# Substitutions in a nanobody against RecX

The target is the bacterial regulatory protein RecX.

Target sequence: MKDKFKNPIPELVPDEVYIRLKEQNIIDEKAVRDYLIRKKFRELRSQKISAGDAIDYIREEYPYLQFDTIRKIVYQINKSNFS

Starting nanobody, numbered sequentially rather than by an antibody scheme: QVQLVESGGGLVQAGDSLRLSCAASGRLLYVFDVGWFRQALGKEREFVAVITSGDDSTYYTDSVKGRFTISRDNAKNTVYLQMNSLKPEDTAVYYCARRGLFSIYPYDSEAGYGYWGQGTQVTVSS

This is the structural model for those sequences.
Amino acid sequence: MKDKFKNPIPELVPDEVYIRLKEQNIIDEKAVRDYLIRKKFRELRSQKISAGDAIDYIREEYPYLQFDTIRKIVYQINKSNFS
Amino acid sequence: QVQLVESGGGLVQAGDSLRLSCAASGRLLYVFDVGWFRQALGKEREFVAVITSGDDSTYYTDSVKGRFTISRDNAKNTVYLQMNSLKPEDTAVYYCARRGLFSIYPYDSEAGYGYWGQGTQVTVSS
Repeated sequence: MKDKFKNPIPELVPDEVYIRLKEQNIIDEKAVRDYLIRKKFRELRSQKISAGDAIDYIREEYPYLQFDTIRKIVYQINKSNFS
Repeated sequence: QVQLVESGGGLVQAGDSLRLSCAASGRLLYVFDVGWFRQALGKEREFVAVITSGDDSTYYTDSVKGRFTISRDNAKNTVYLQMNSLKPEDTAVYYCARRGLFSIYPYDSEAGYGYWGQGTQVTVSS
């Protein structure tokens, strides 16, 4: 079904491209998730929401992620191969 | 925990006005899209109105346009639904709901709302 492949990043790729990539299993779902989390964090920060509160709001949507995990994602800590 | 609490419901006569309030504890509502839905006895829950975060754009279902106004007061962390020119058809339990930060569902789809209040009854007698 087309709805199973809804495009969470339409600003980066057109819907039909996302669907083809997803069908070929070449989308890194964790990378997409982390991109969306960083984007939302920047939006919340621009609205003057504290970093701690912004992370807590994001955790409501990703309850399986620990606070410190999201903090590392939004500040890109340990993302390189040279940590 | 996030809880949304609706208030302001009651029994009124056709033509009257009511203002519903939606307050949240522990979370700032202005960072979220916040909507109102309603469910009449024996019917499916339907979209009424939404106010979007950021630009405070508002959208309404056709049956309430011109009569209902959604607004927010950020200082009180509260979203309001002003309901004017009430009709018996507006009788329902009204729910406040907070849209998910990452939702890609349309504003009028309840699937995009992750947190709901318990509802407040509005009854409009003819």

All structures and outcomes here are computed predictions, and none has been tested experimentally.

## Variant 1

Q: How would changing the binder's leucine 101 to isoleucine affect its interaction with the target?

A: It is predicted to weaken it. Leu101, in CDR3, lies against the target's Lys40, Tyr57 and Glu61, and its backbone hydrogen-bonds to Lys40 and Glu61. Isoleucine reaches Ile58 but loses Tyr57 and the hydrogen bonds, perhaps because branching nearer the backbone shifts the loop. The starting design remains the baseline.

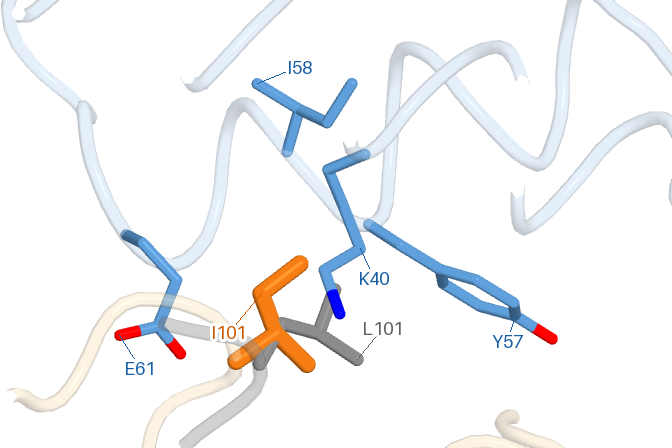
Leucine 101 to isoleucine near the target's Lys40, Tyr57, Ile58 and Glu61, with the old side chain gray, the new one orange and target residues blue. In every panel, a dashed line is a polar contact in that particular model; the text goes by what most predictions agree on, which may be fewer bonds.

## Variant 2

Q: Does arginine 98 to aspartate make a better or a worse binder?

A: A worse one, by prediction. Arg98, in CDR3, forms a salt bridge with the target's Glu60. With aspartate, no reliable placement emerges, plausibly because one negative charge now faces another. Arg98 stays.

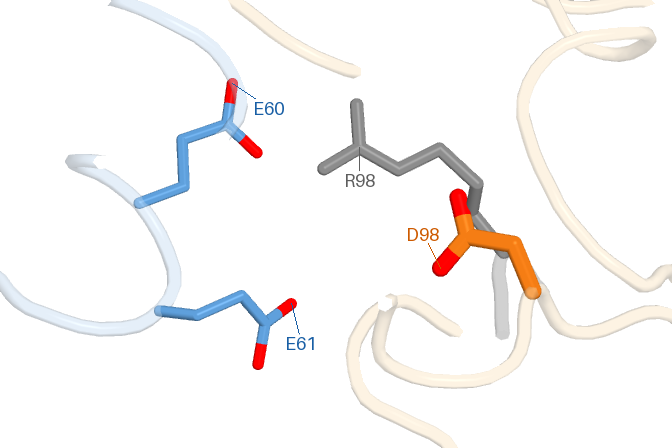
Arginine 98 to aspartate, with the target's Glu60 and Glu61.

## Variant 3

Q: Is complex formation favoured or disfavoured by changing the binder's aspartate 33 to serine?

A: Neither; it is predicted to be essentially unaffected. Neither residue at this CDR1 position keeps in contact with the target, which may explain why removing the charge matters little. The baseline is unchanged.

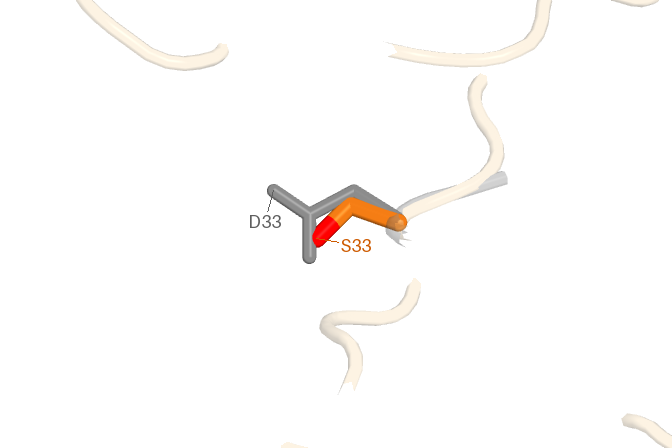
Aspartate 33 to serine, with no target residue near enough to draw.

## Variant 4

Q: What is the expected effect on binding of changing the binder's phenylalanine 102 to histidine?

A: It is expected to diminish binding greatly. Phe102, in CDR3, nestles among the target's Leu36, Ile37, Lys40, Ile58, Glu61 and Tyr62. The histidine variant has no dependable modelled position. A smaller, polar ring probably suits this largely hydrophobic pocket poorly. Phe102 is retained.

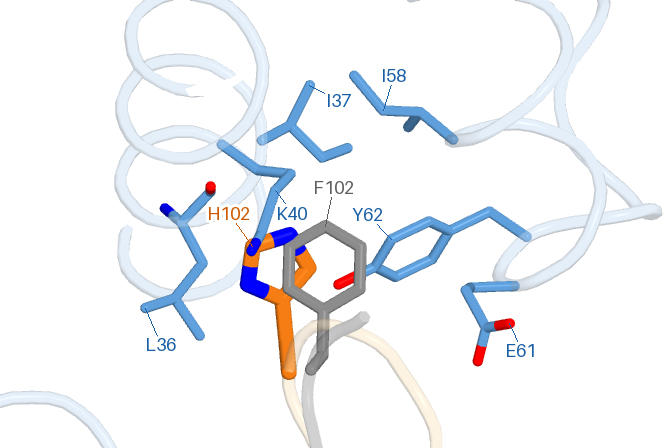
Phenylalanine 102 to histidine among the target's Leu36, Ile37, Lys40, Ile58, Glu61 and Tyr62.

## Variant 5

Q: Does changing the binder's valine 31 to histidine raise, lower or preserve binding?

A: It sharply lowers predicted binding. Val31, in CDR1, rests on a hydrophobic patch formed by the target's Leu44, Ile49 and Tyr57. Histidine leaves the complex's arrangement uncertain and may be too bulky or too polar here. Val31 stays.

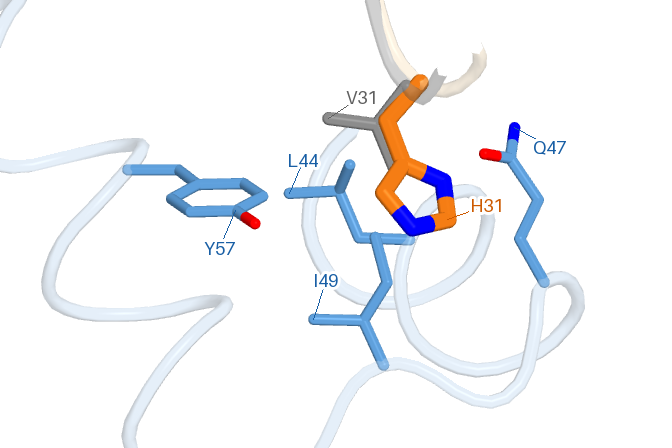
Valine 31 to histidine, with the target's Leu44, Gln47, Ile49 and Tyr57.

## Variant 6

Q: How would changing the binder's tyrosine 115 to phenylalanine affect the interaction?

A: The prediction is that it likely wouldn't change it. Tyr115, in CDR3, leans on the target's Glu60, whereas phenylalanine, lacking the hydroxyl, makes no lasting contact. That contact apparently contributes little. The baseline keeps tyrosine.

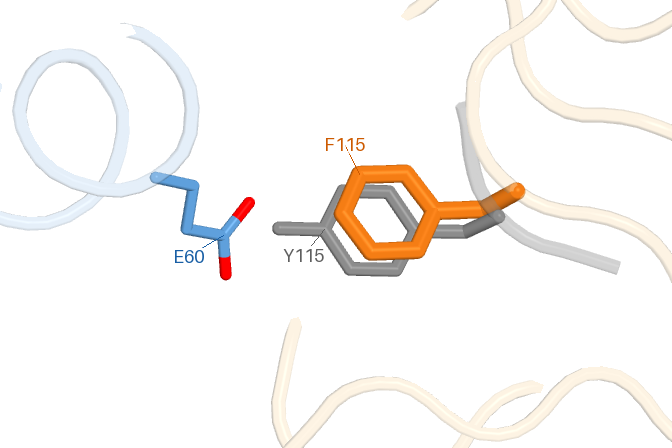
Tyrosine 115 to phenylalanine, with the target's Glu60.

## Variant 7

Q: Does leucine 101 to arginine make a better or a worse binder?

A: A much worse one, as modelled. Leucine's fit against the target's Lys40, Tyr57 and Glu61 gives way to an uncertain binding arrangement. Although Glu61 is acidic, a long, charged side chain probably sits badly in this partly nonpolar site beside Lys40. Leu101 stays.

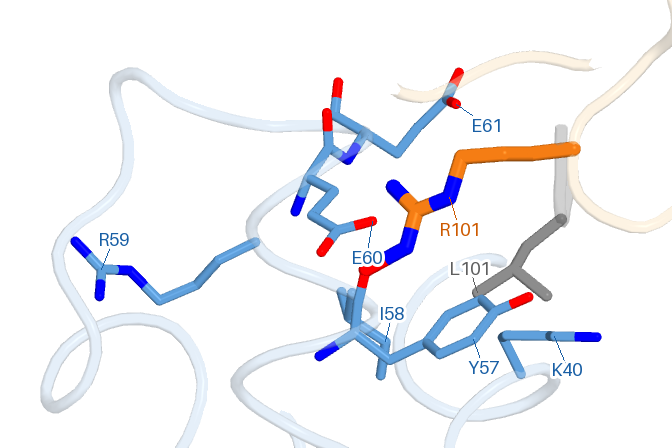
Leucine 101 to arginine, with the target's Lys40, Tyr57, Ile58, Arg59, Glu60 and Glu61.

## Variant 8

Q: Is complex formation favoured or disfavoured by changing the binder's phenylalanine 102 to isoleucine?

A: It is predicted to be disfavoured. Phenylalanine occupies the target pocket around Leu36, Ile37, Ile58 and Tyr62, but the isoleucine variant cannot be placed reliably. The setback is smaller than with histidine, suggesting that hydrophobicity helps but that the pocket also needs a large, flat ring. The baseline stands.

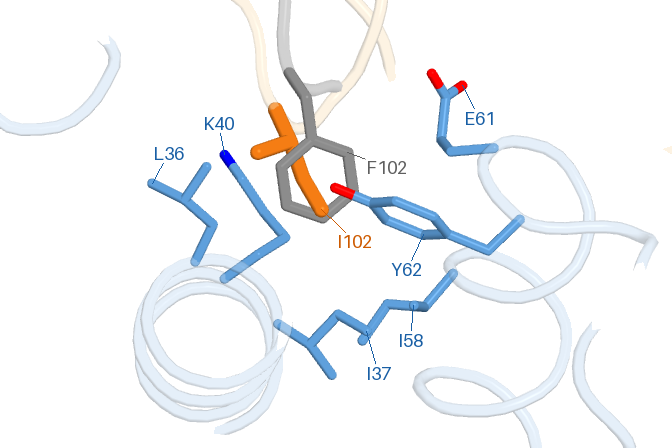
Phenylalanine 102 to isoleucine among the target's Leu36, Ile37, Lys40, Ile58, Glu61 and Tyr62.

## Variant 9

Q: What is the expected effect on binding of changing the binder's tyrosine 105 to aspartate?

A: It is expected to enhance binding. Neither residue at this CDR3 position touches the target consistently, so the contacts do not explain the gain. Attraction to the target's nearby Lys6 is one possibility. This variant becomes the baseline.

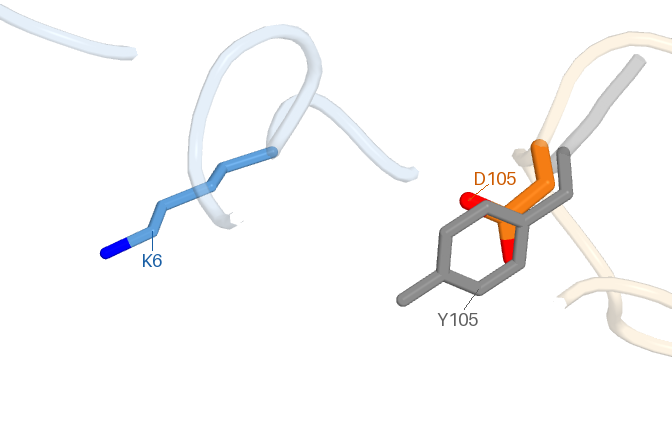
Tyrosine 105 to aspartate, with the target's Lys6.

## Variant 10

Q: Does changing the binder's isoleucine 104 to leucine raise, lower or preserve binding?

A: It raises predicted binding. Both side chains lie, within CDR3, against Lys6 and Pro8 in a target loop. The unchanged partners leave the reason open, though leucine's shape may fit better. Leu104 joins Asp105 in the baseline.

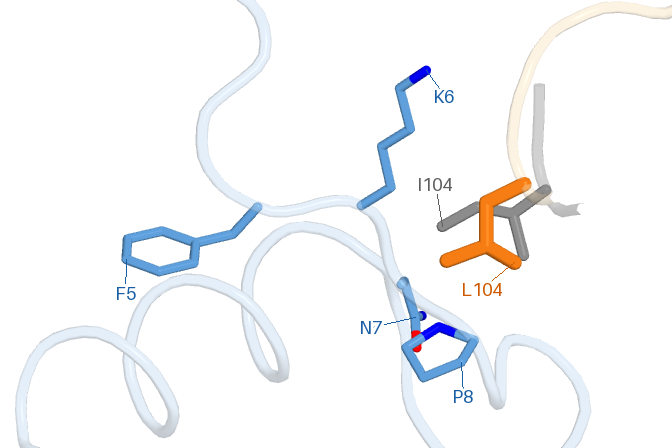
Isoleucine 104 to leucine beside the target's Phe5, Lys6, Asn7 and Pro8.

## Variant 11

Q: How would changing the binder's aspartate 105 to glutamate affect the interaction?

A: It is predicted to make little difference. In the current baseline, Asp105 forms a salt bridge with the target's Lys6, which the longer glutamate only grazes. Retaining the negative charge may matter more than the exact pairing. Asp105 stays.

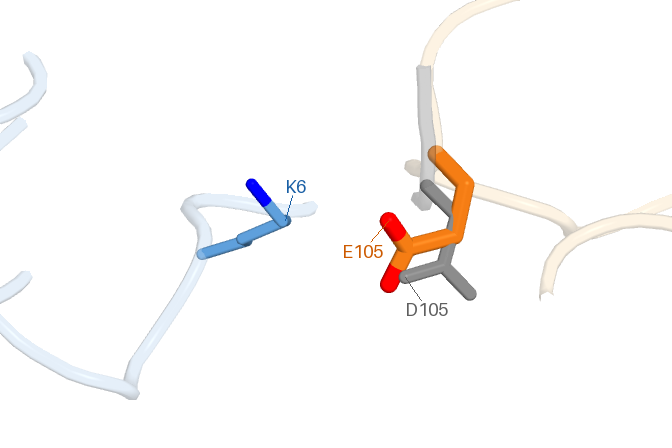
Aspartate 105 to glutamate, with the target's Lys6.

## Variant 12

Q: Does leucine 101 to lysine make a better or a worse binder?

A: A far worse one, according to the prediction. Leucine sits against the target's Lys40, Tyr57 and Glu61, while lysine yields no trustworthy complex. Together with arginine, this suggests that the site disfavours long, positively charged side chains. Leu101 is retained.

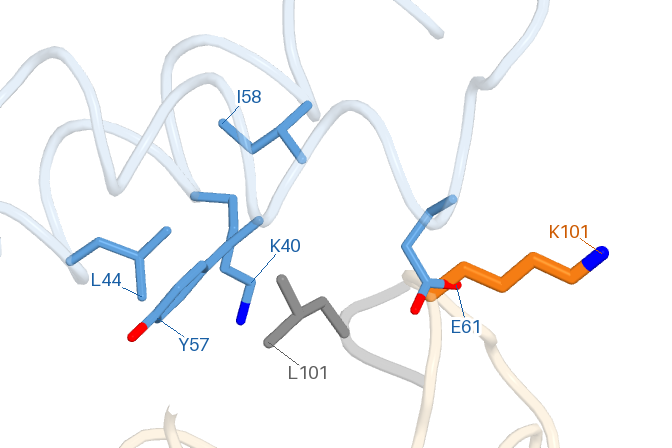
Leucine 101 to lysine, overlaid on the earlier design's pose, with the target's Lys40, Leu44, Tyr57, Ile58 and Glu61.

## Variant 13

Q: Is complex formation favoured or disfavoured by changing the binder's glycine 100 to tyrosine?

A: It is predicted to be favoured. Gly100, in CDR3, only brushes the target's Glu61, whereas tyrosine rests against it. Elsewhere, the binder's Tyr30 gains contact with the target's Gln47, and the backbone of Gly54, in CDR2, hydrogen-bonds to that same glutamine. The binder's Leu101 trades packing against Glu61 for the target's Leu44. The ring may therefore help by reseating the binder. Tyr100 enters the baseline.

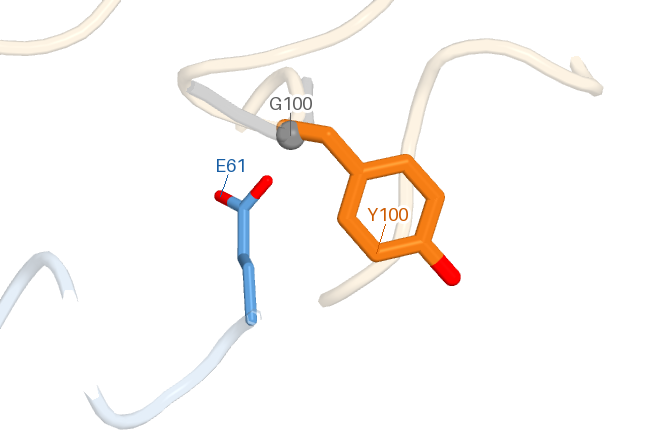
Glycine 100 to tyrosine, with the target's Glu61.

## Variant 14

Q: What is the expected effect on binding of changing the binder's tyrosine 30 to phenylalanine?

A: It is expected to diminish binding. Tyr30, in CDR1, touches the target's Gln47 and Ile49 and hydrogen-bonds to the Gln47 backbone. Phenylalanine keeps only Ile49. The binder's Val31 and Leu101 also lose the target's Gln47 and Leu44, respectively, so the hydroxyl seems to anchor this side of the interface. Tyr30 stays.

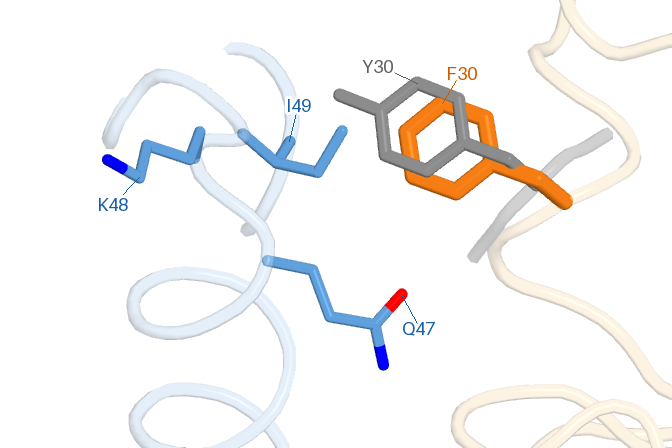
Tyrosine 30 to phenylalanine, with the target's Gln47, Lys48 and Ile49.

## Variant 15

Q: Does changing the binder's leucine 104 to tryptophan raise, lower or preserve binding?

A: It lowers predicted binding. Leucine meets the target's Lys6 and Pro8, but tryptophan keeps only Pro8. Its rigid double ring may be too large to settle along this loop. The baseline keeps Leu104.

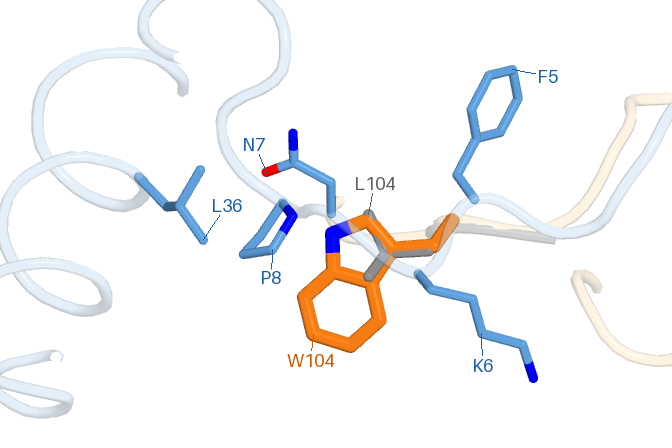
Leucine 104 to tryptophan, with the target's Phe5, Lys6, Asn7, Pro8 and Leu36.

## Variant 16

Q: How would changing the binder's tyrosine 100 to serine affect the interaction?

A: It is predicted to weaken it greatly. Serine scarcely reaches the target's Glu61, and the contacts that arrived with tyrosine disappear: the binder's Tyr30 and Gly54 with the target's Gln47, and Leu101 with the target's Leu44. A hydroxyl alone apparently cannot replace the ring's bulk. Tyr100 stays.

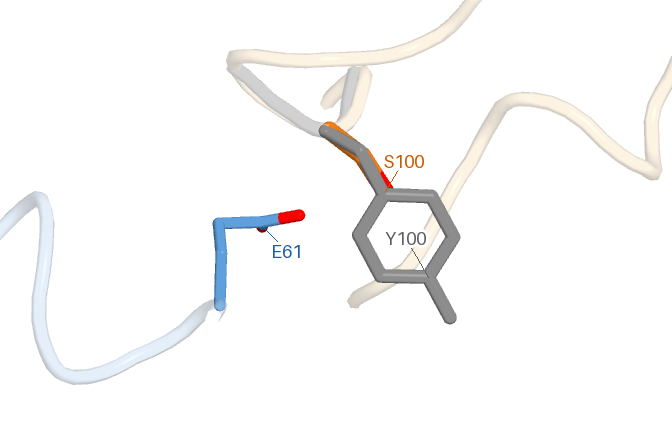
Tyrosine 100 to serine, with the target's Glu61.

## The resulting design

The best design is variant 13, combining tyrosine 105 to aspartate, isoleucine 104 to leucine and glycine 100 to tyrosine. It is predicted to bind far better than the starting nanobody, with a confidently modelled interface.

Final sequence: QVQLVESGGGLVQAGDSLRLSCAASGRLLYVFDVGWFRQALGKEREFVAVITSGDDSTYYTDSVKGRFTISRDNAKNTVYLQMNSLKPEDTAVYYCARRYLFSLDPYDSEAGYGYWGQGTQVTVSS

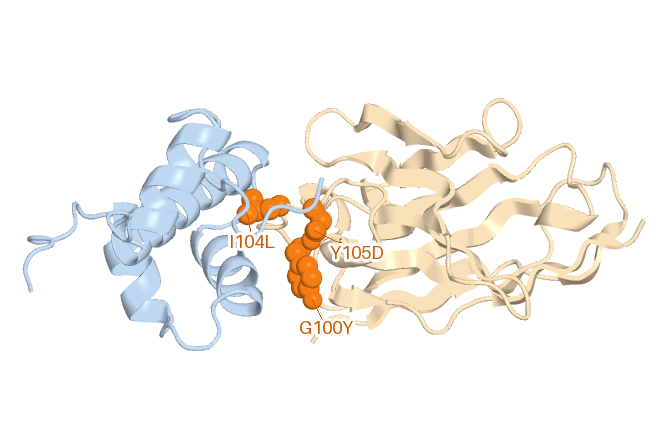
The whole final complex, with the target pale blue, the binder pale orange and side chains that differ from the start as orange spheres.

## What RecX wants from a binder

The predictions favour a hydrophobic core on the target's helices. The binder's Phe102 supplies a large nonpolar ring for the pocket around Leu36, Ile37, Ile58 and Tyr62. Its Leu101 fits beside the target's Lys40, Leu44 and Tyr57, and its compact Val31 covers Leu44, Ile49 and Tyr57.

Around that core, the models favour bulky Tyr100 against the target's Glu61, Tyr30 with its hydroxyl at the target's Gln47, and Leu104 along the target's Lys6 and Pro8. They also favour complementary charges: Arg98 opposite the target's Glu60, and an acidic residue at 105 near its Lys6. The binder's Arg27, Leu28 and Phe32 contact the target's Tyr57, and Arg27 also pairs with Glu60, but these positions are not varied here.

The predictions argue against histidine at binder positions 31 and 102, isoleucine at 101 or 102, positive charge at 101, aspartate at 98, phenylalanine at 30, tryptophan at 104 and small residues at 100. Serine at 33 and phenylalanine at 115 appear neutral.